Target, a single-stranded DNA-binding protein from Bacteroidota: MKTFRNHVQLIGRLGADPEVKNLEKGMKVARLSLATNEVIMRQGKRVEETSWHRLVVWGKLASTCEQYLRKGREIAVSGKLTYNTWKDNKGQMHTDTQIVVSELLLLGSPAAAR

Starting antibody Fv: VH: EVQLVQSGAEVKKPGASVKVSCKASGYTFTGYAMYWVRQAPGQGLEWIGDILTDYGLTNFNEKFKSRATLTVDTSTSTAYLELSSLRSEDTAVYYCARGYRLKYWGQGTLVTVSS VL: DIQMTQSPSSLSASVGDRVTITCKASQNIGTFLAWFQQKPGKAPKGLIYSADTLQSGVPSRFSGSGSGTDFTLTISSLQPEDFATYYCQQYWKGLGTFGQGTKVEIK

Folding the sequences together gives this model.
Amino acid sequence: MKTFRNHVQLIGRLGADPEVKNLEKGMKVARLSLATNEVIMRQGKRVEETSWHRLVVWGKLASTCEQYLRKGREIAVSGKLTYNTWKDNKGQMHTDTQIVVSELLLLGSPAAAR
Amino acid sequence: EVQLVQSGAEVKKPGASVKVSCKASGYTFTGYAMYWVRQAPGQGLEWIGDILTDYGLTNFNEKFKSRATLTVDTSTSTAYLELSSLRSEDTAVYYCARGYRLKYWGQGTLVTVSS
Amino acid sequence: DIQMTQSPSSLSASVGDRVTITCKASQNIGTFLAWFQQKPGKAPKGLIYSADTLQSGVPSRFSGSGSGTDFTLTISSLQPEDFATYYCQQYWKGLGTFGQGTKVEIK
């Protein structure tokens, strides 16, 4: 069940092939680079703006990503916004914004395959 | 086994065009993008662009966007790079590489541009 | 625009040495980083993707680490066939930006 407390929906295209890793106890994780494009008005002109999102996908859905997703594929996702804090080798702290995906839909068909 | 076999070396004059082919075998051609990378003598690797072999959708390094054309022929499992308005600094070895982790590369095609 | 800077640009080492090569990205690329090996006159060969995952068939003496902006390739015990030039590549934003390369030479 989705709530208004923390819910993200995005439609975009993969900027890279999925990064998939097999973890302990048979867990699989996929990391996706997702680009979303929006047309906005700046100084009276239509301008395309691209935003980049870090997606994390766990378990069976990560296997789906590995099997079916490649750079350039269009997808729709829903999930929740999370913040990942890590320490680099100089001891400095960093925070990444990530979306943990709960639902994923493959969009579109290859035009060349038609 | 996966193989990418490229066309032979080319010698061109400034202002001309060159078309390099990359024939793929040993895998489903339309399941992977094809990348194009070049290397000038004594220099590092420089990305040119890539093409989704099933969609025909291309992405380019902005440096090459006005002069480079990427195409595919799925019936022969062959990708093509065409570079126009050649200059002496375009002298390089041109590589194709199969997308998805870039494990497989062609042997390279030397293009020499000299007056 | 993501710039990739490798260190050092070259090094001399002996068979059996531990070799460390670093790569720094101008912005956070997560783990979207690959390492390549290239011998003179040959096409590049993929070694590592996702910062730390070995390509199939790559010897276990190669390892990668890092995330965000700072990455390392390590060769635990250098072998004669490892004398080559090594490149990192970011692929976070769909652009394949390469580092300038690190040449590993016989001492």

The antibody's light chain covers target strand residues Glu19, Arg31 to Ser33, Trp52 and Arg54, while its heavy chain reaches loop residues Asp17, Arg70 and Lys71. Antibody residues are marked heavy or light, unmarked residues are the target's, and numbering runs sequentially along each chain. All structures and effects on binding are a prediction model's presumably sensible estimates, not measurements. Each design is made from, and compared with, the best so far, called the incumbent.

## Design 1

Heavy Asp50Glu lengthens the acid that forms a salt bridge with Lys71. Light Phe32Ile replaces a ring lying against Ala16, Glu19 and Arg31 to Ser33. Predicted binding is much weaker, and no reliable pose emerges. Branched isoleucine may cover this surface less well than a flat ring, though either substitution could be responsible.

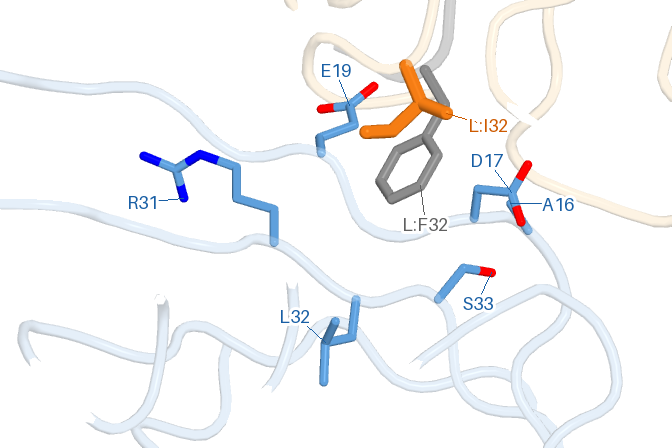
Light Phe32Ile overlaid on the incumbent's pose, with the old side chain gray, the new one orange, and target residues including Ala16, Glu19 and Ser33 blue. Dashes in these pictures mark polar contacts in a single prediction; only those that persist from model to model count as bonds in the text.

## Design 2

Light Ile29Val trims a residue that grazes Arg54, and light Lys93Asn replaces a lysine resting on Trp52. This design comes out ahead in the prediction and becomes the incumbent, carrying both substitutions forward. Both contacts persist, while light Trp92 gains packing against Trp52 and heavy Leu52 against Lys71. Removing a positive charge may suit a patch that includes Arg54, but neither substitution is tested alone.

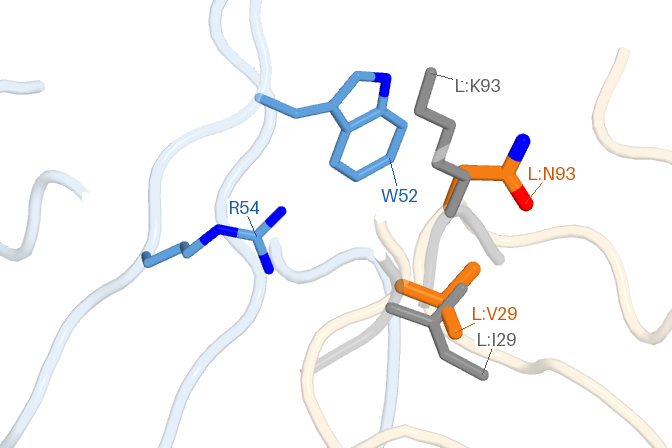
Light Lys93Asn and light Ile29Val beside target Trp52 and Arg54.

## Design 3

Heavy Tyr100Arg replaces a residue that lies against Asp17 and shares a backbone hydrogen bond with it. Light Trp92Phe shrinks the ring spanning Ser33, Trp52, His53 and Arg54. The result is a far poorer predicted binder that cannot be placed with confidence. Phenylalanine may be too small for that span, and arginine, although complementary in charge to Asp17, may not reproduce tyrosine's packing.

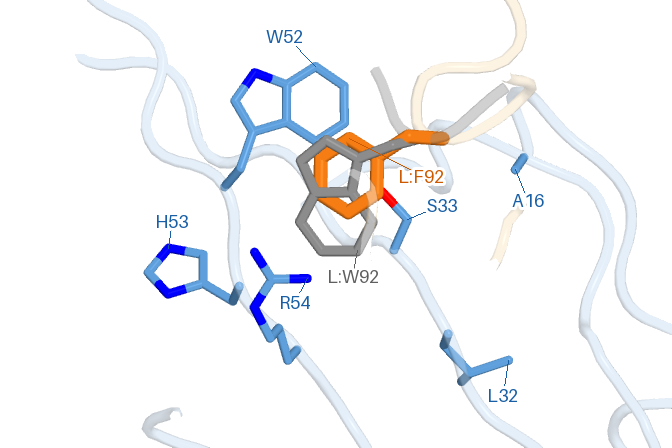
Light Trp92Phe overlaid on the incumbent's pose, with target Ser33, Trp52, His53 and Arg54.

## Design 4

Heavy Asp50Glu again extends the partner of Lys71, now with light Asn93Gly, which removes the side chain on Trp52. The modelled interaction gets much weaker. The salt bridge survives and light Asp70 gains a hydrogen bond to Asn89, but light Gly93 only brushes Gly15, Ser33 and Trp52. Light Gly94 loses its backbone hydrogen bond to Gly15, and heavy Leu52 leaves Lys71. A second consecutive glycine may loosen the loop, or the longer acid may displace it.

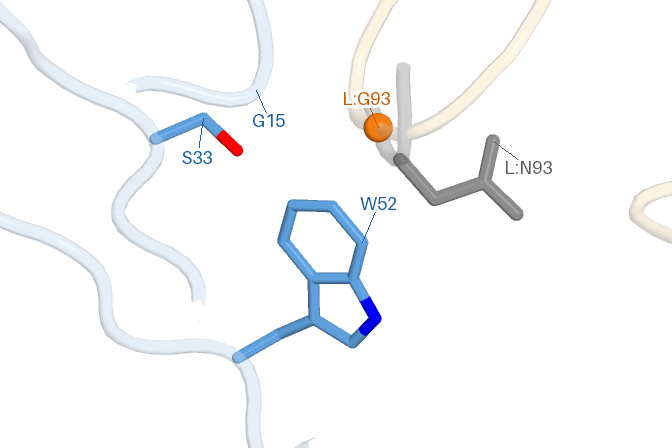
Light Asn93Gly with target Gly15, Ser33 and Trp52.

## Design 5

Heavy Asp54Ile changes a residue in marginal contact with Ala112, while light Tyr91Trp removes a hydroxyl that hydrogen-bonds to Glu19. By the score, this design is greatly inferior, and its pose is uncertain. The bulkier indole probably cannot offer Glu19 a donor in the same place, although losing the heavy-chain acid may also matter.

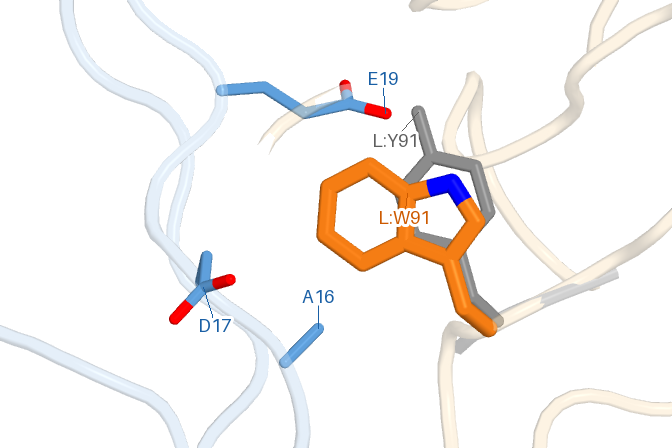
Light Tyr91Trp overlaid on the incumbent's pose, with target Ala16, Asp17 and Glu19.

## Design 6

Light Trp92Leu and light Asn93Tyr alter neighbors that both touch Trp52, the tryptophan also covering Ser33, His53 and Arg54. The pair falls far behind in the prediction, with no dependable pose. Leucine lacks the indole's broad face, and a ring one position along apparently cannot make up for it.

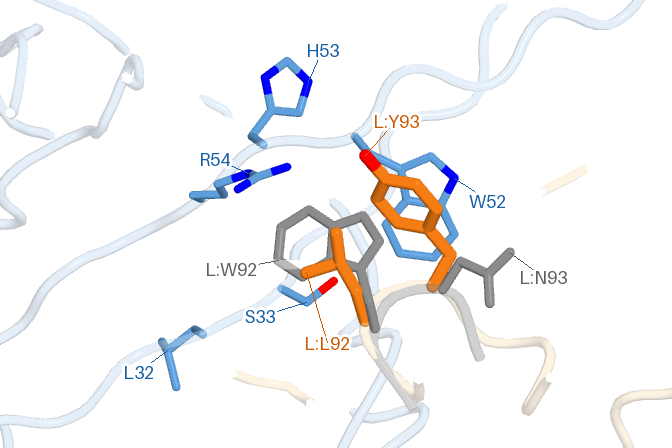
Light Trp92Leu and light Asn93Tyr near target Ser33, Trp52, His53 and Arg54.

## Design 7

Heavy Leu57Val shortens a side chain resting on Gly72. Light Phe32Tyr adds a hydroxyl to the ring that meets Ala16, Glu19, Leu32 and Ser33. Predicted binding is far weaker. Without a trustworthy pose, lost reach toward Gly72 cannot be distinguished from the cost of accommodating a polar group.

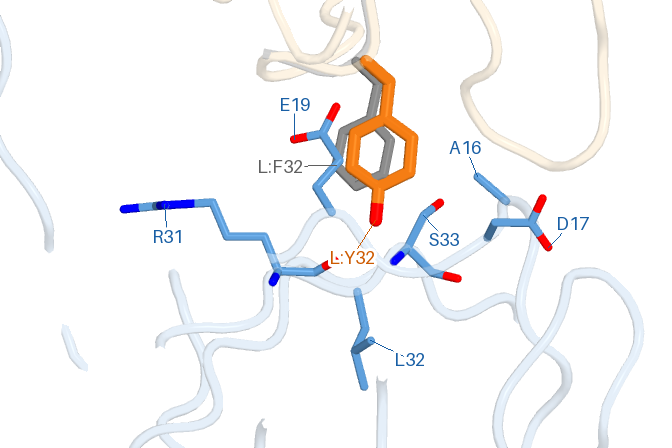
Light Phe32Tyr overlaid on the incumbent's pose, with target Ala16, Glu19, Leu32 and Ser33.

## Design 8

Light Val29His enlarges a residue that skims Arg54, and light Asn93Val makes the contact with Trp52 nonpolar. This is a much poorer predicted binder, and its placement is unresolved. Histidine might disturb the packing of its own loop, while valine, branched close to the backbone, might strain the loop facing Trp52.

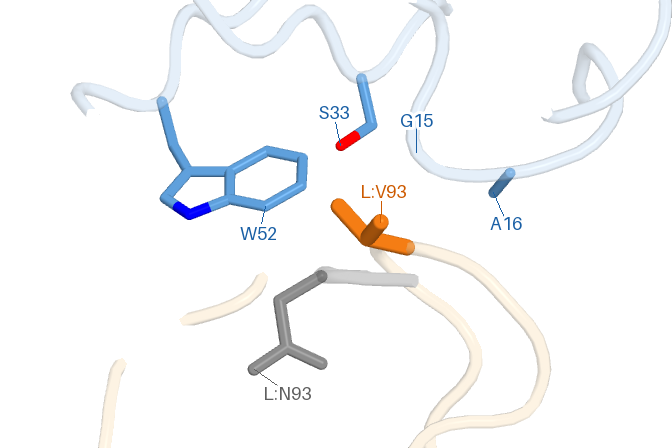
Light Asn93Val overlaid on the incumbent's pose, with target Gly15, Ser33 and Trp52.

## Design 9

Heavy Tyr55Leu replaces a residue that hydrogen-bonds to Arg73 and lies against it and Ser109 to Ala111. Light Phe32Tyr returns at the patch around Ala16, Glu19, Leu32 and Ser33. The modelled interaction gets weaker. Heavy Leu55 finds no lasting contact, while light Tyr32 hydrogen-bonds to the backbone of Arg31 and Ser33 but no longer packs against Leu32. New hydrogen bonds need not repay lost packing and the cost of stripping water from a hydroxyl, though either substitution could explain the decline.

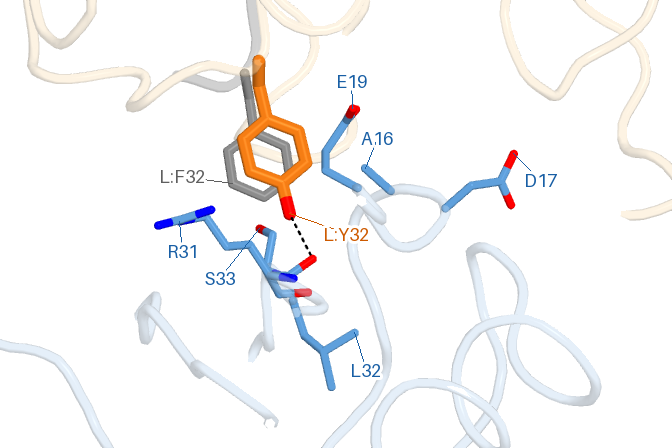
Light Phe32Tyr among target Ala16, Glu19, Arg31 and Ser33.

## Design 10

Heavy Tyr100Met exchanges the ring on Asp17 for a flexible chain, and light Thr53Ile alters a residue just touching Lys21. The design comes out far behind in the prediction. Light Ile53 now packs against Lys21 and heavy Met100 against Arg70, but the pose shifts, with heavy position 100 losing Asp17 and heavy Tyr55 losing its packing on Arg73. Together with design 3, this suggests that heavy Tyr100 helps set the binding orientation.

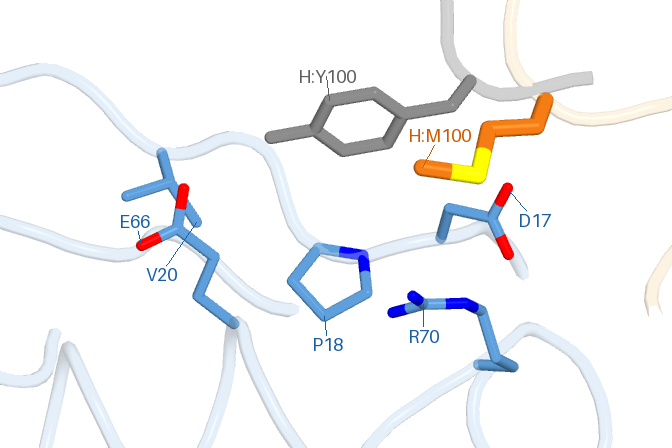
Heavy Tyr100Met with target Asp17, Pro18 and Arg70.

## Design 11

Heavy Gly56His adds a side chain where glycine grazes Ala111. Light Thr31Asn changes a hydrogen-bond partner of Glu19. Predicted binding is much weaker, with no convincing pose. Histidine may not fit a loop shaped around glycine, and asparagine's amide may miss the geometry of threonine's hydroxyl.

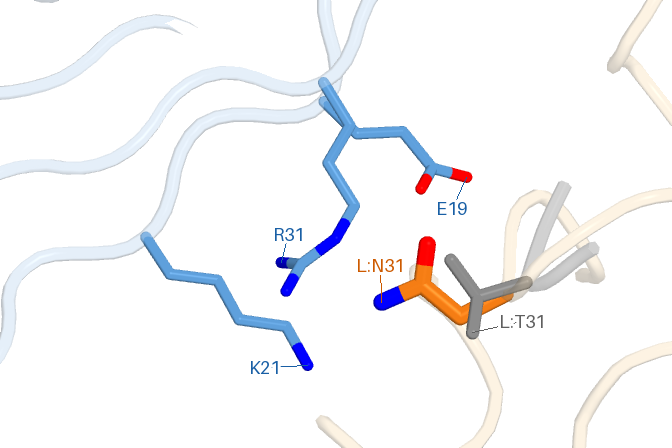
Light Thr31Asn overlaid on the incumbent's pose, with target Glu19, Lys21 and Arg31.

## Design 12

Heavy Tyr55Phe deletes the hydroxyl bonded to Arg73, and heavy Asn59Asp puts a charge on a residue in faint contact with Lys71. The combination is far inferior by the score. No pose is reliable, and the old contacts do not readily explain so large an effect from such small changes.

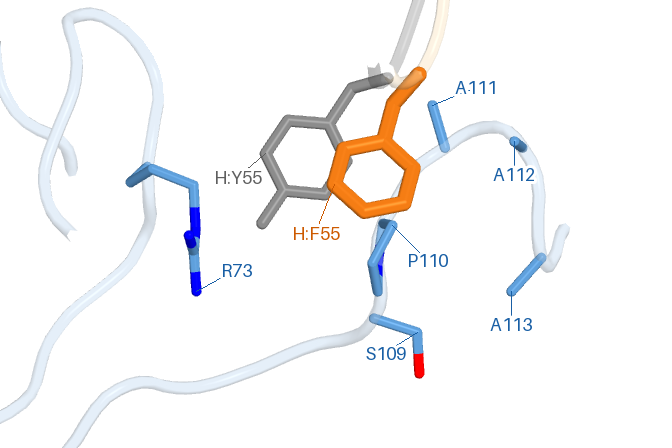
Heavy Tyr55Phe overlaid on the incumbent's pose, with target Arg73 and Ser109 to Ala113.

## Design 13

Light Thr31Asn and light Ser50Thr both change partners of Glu19, the first a hydrogen-bond donor and the second a packing contact. The modelled interaction becomes far weaker, and the antibody has no settled placement. The surroundings of Glu19 may leave little room for larger side chains. Light Thr31Asn is shared with design 11, which implicates it without isolating it.

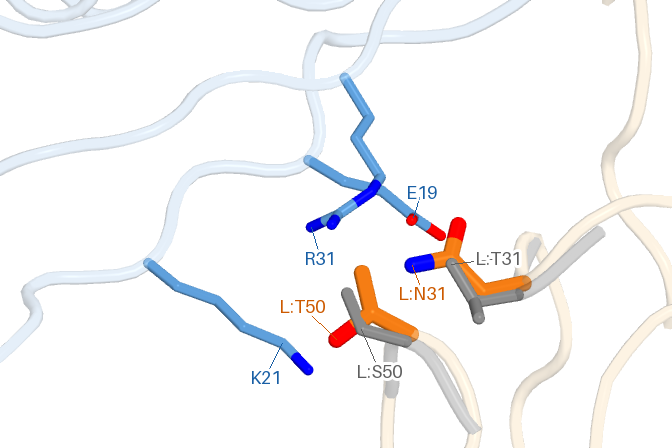
Light Ser50Thr and light Thr31Asn overlaid on the incumbent's pose, with target Glu19, Lys21 and Arg31.

## Design 14

Heavy Leu57Glu puts an acid at the contact with Gly72. Light Gly94Glu puts another where glycine's backbone hydrogen-bonds to Gly15 and Lys71. The outcome is a much poorer predicted binder with no credible pose. Glycine probably permits a close approach that a side chain would block, and a charge may be a poor replacement for leucine's nonpolar contact.

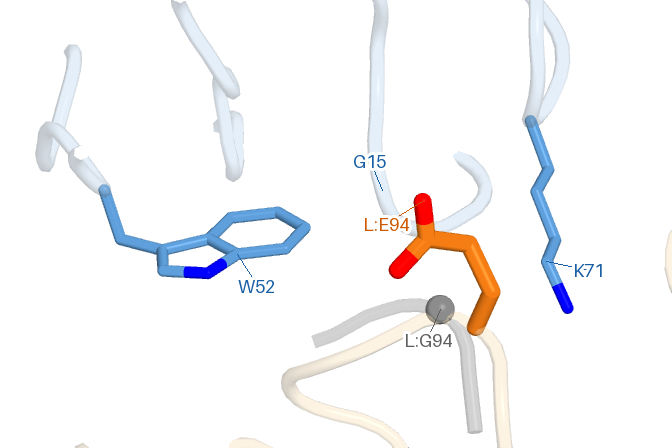
Light Gly94Glu overlaid on the incumbent's pose, with target Gly15, Trp52 and Lys71.

## Design 15

Heavy Tyr55Leu again removes the ring contacting Arg73 and Ser109 to Ala111, while light Asn93Asp turns the amide on Trp52 into an acid. Predicted binding is stronger, and both substitutions pass into a new incumbent. Light Asp93 still rests on Trp52, heavy Leu55 only grazes Arg73, and heavy Leu52 loses its packing on Lys71. These changes do not explain the gain. A negative charge may complement this basic region of the target, but the aspartate's effect is not separated from the leucine's.

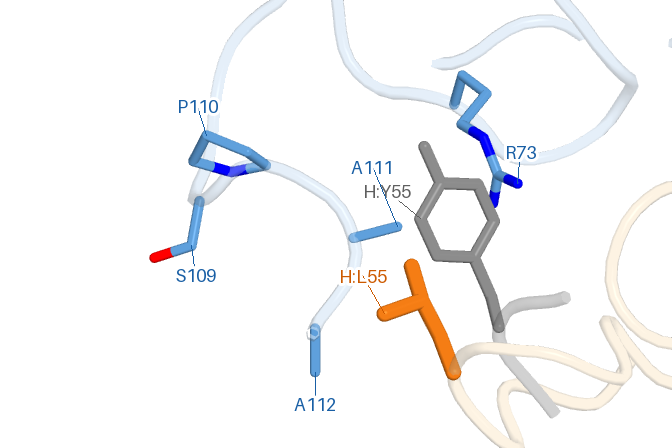
Heavy Tyr55Leu beside target Arg73 and Ser109 to Ala112.

## Design 16

Heavy Asp50Glu lengthens the acid that packs and pairs with Lys71, and heavy Leu55Gln makes the residue skimming Arg73 polar. This design finishes far behind in the prediction. The Lys71 contacts remain and heavy Gln55 brushes Arg13 and Ser109, but the pose moves. Light Phe32 loses packing on Arg31, light Tyr91 loses packing on Glu19, and light Gly94 loses its bond to Gly15. That bond also breaks in design 4, suggesting that glutamate keeps its salt bridge by pushing the interface out of alignment.

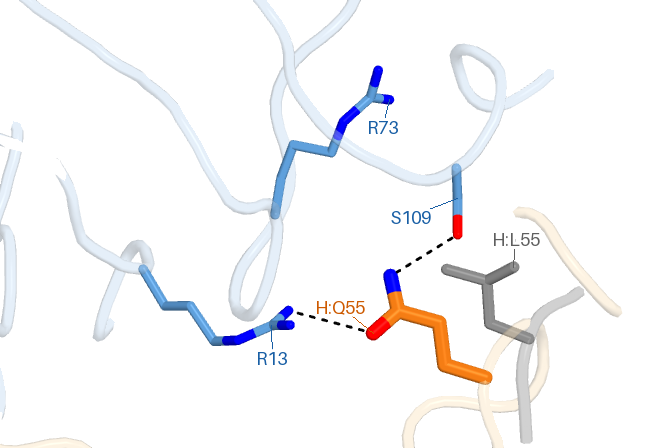
Heavy Leu55Gln with target Arg13, Arg73 and Ser109.

## What the target asks of a binder

Design 15 is the best overall and a far better predicted binder than the starting antibody. It carries heavy Tyr55Leu, light Ile29Val and light Lys93Asp, the last by way of asparagine.

Final sequence: VH: EVQLVQSGAEVKKPGASVKVSCKASGYTFTGYAMYWVRQAPGQGLEWIGDILTDLGLTNFNEKFKSRATLTVDTSTSTAYLELSSLRSEDTAVYYCARGYRLKYWGQGTLVTVSS VL: DIQMTQSPSSLSASVGDRVTITCKASQNVGTFLAWFQQKPGKAPKGLIYSADTLQSGVPSRFSGSGSGTDFTLTISSLQPEDFATYYCQQYWDGLGTFGQGTKVEIK

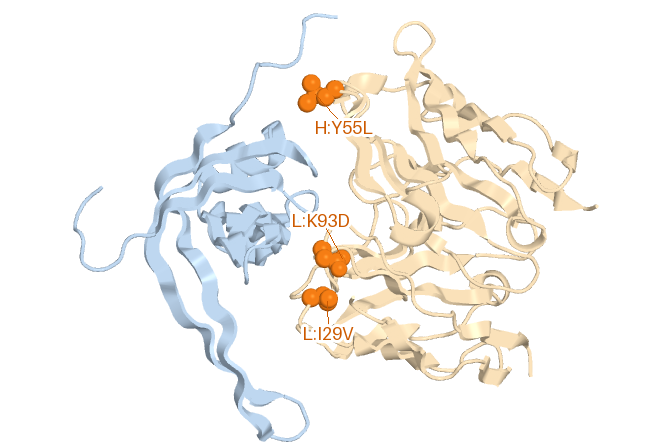
The final complex, with the target pale blue, the antibody pale orange, and side chains that differ from the start as orange spheres.

The predictions favor keeping the central contacts and adjusting their margins, although paired substitutions make each preference an inference. Three aromatic residues supply broad packing: light Phe32 against Ala16, Glu19 and Arg31 to Ser33, light Trp92 against Ser33 and Trp52 to Arg54, and heavy Tyr100 against Asp17 and Arg70.

Around them, the favored design offers Glu19 the hydroxyls of light Thr31 and light Tyr91, with small light Ser50 alongside. Light Gly94 brings its backbone to Gly15 and Lys71, and light Asn28 hydrogen-bonds to Arg54 and Asp96. Short acids meet the target's bases, pairing heavy Asp50 with Lys71, heavy Asp54 with Arg73, and light Asp52 with Lys21. Light position 93 fares best with a compact polar or acidic residue, and heavy position 55 can do without a ring.

The predictions disfavor designs that replace the three central aromatics, enlarge the partners of Glu19, give the contacting loop glycines side chains, or lengthen heavy Asp50, even when its salt bridge survives.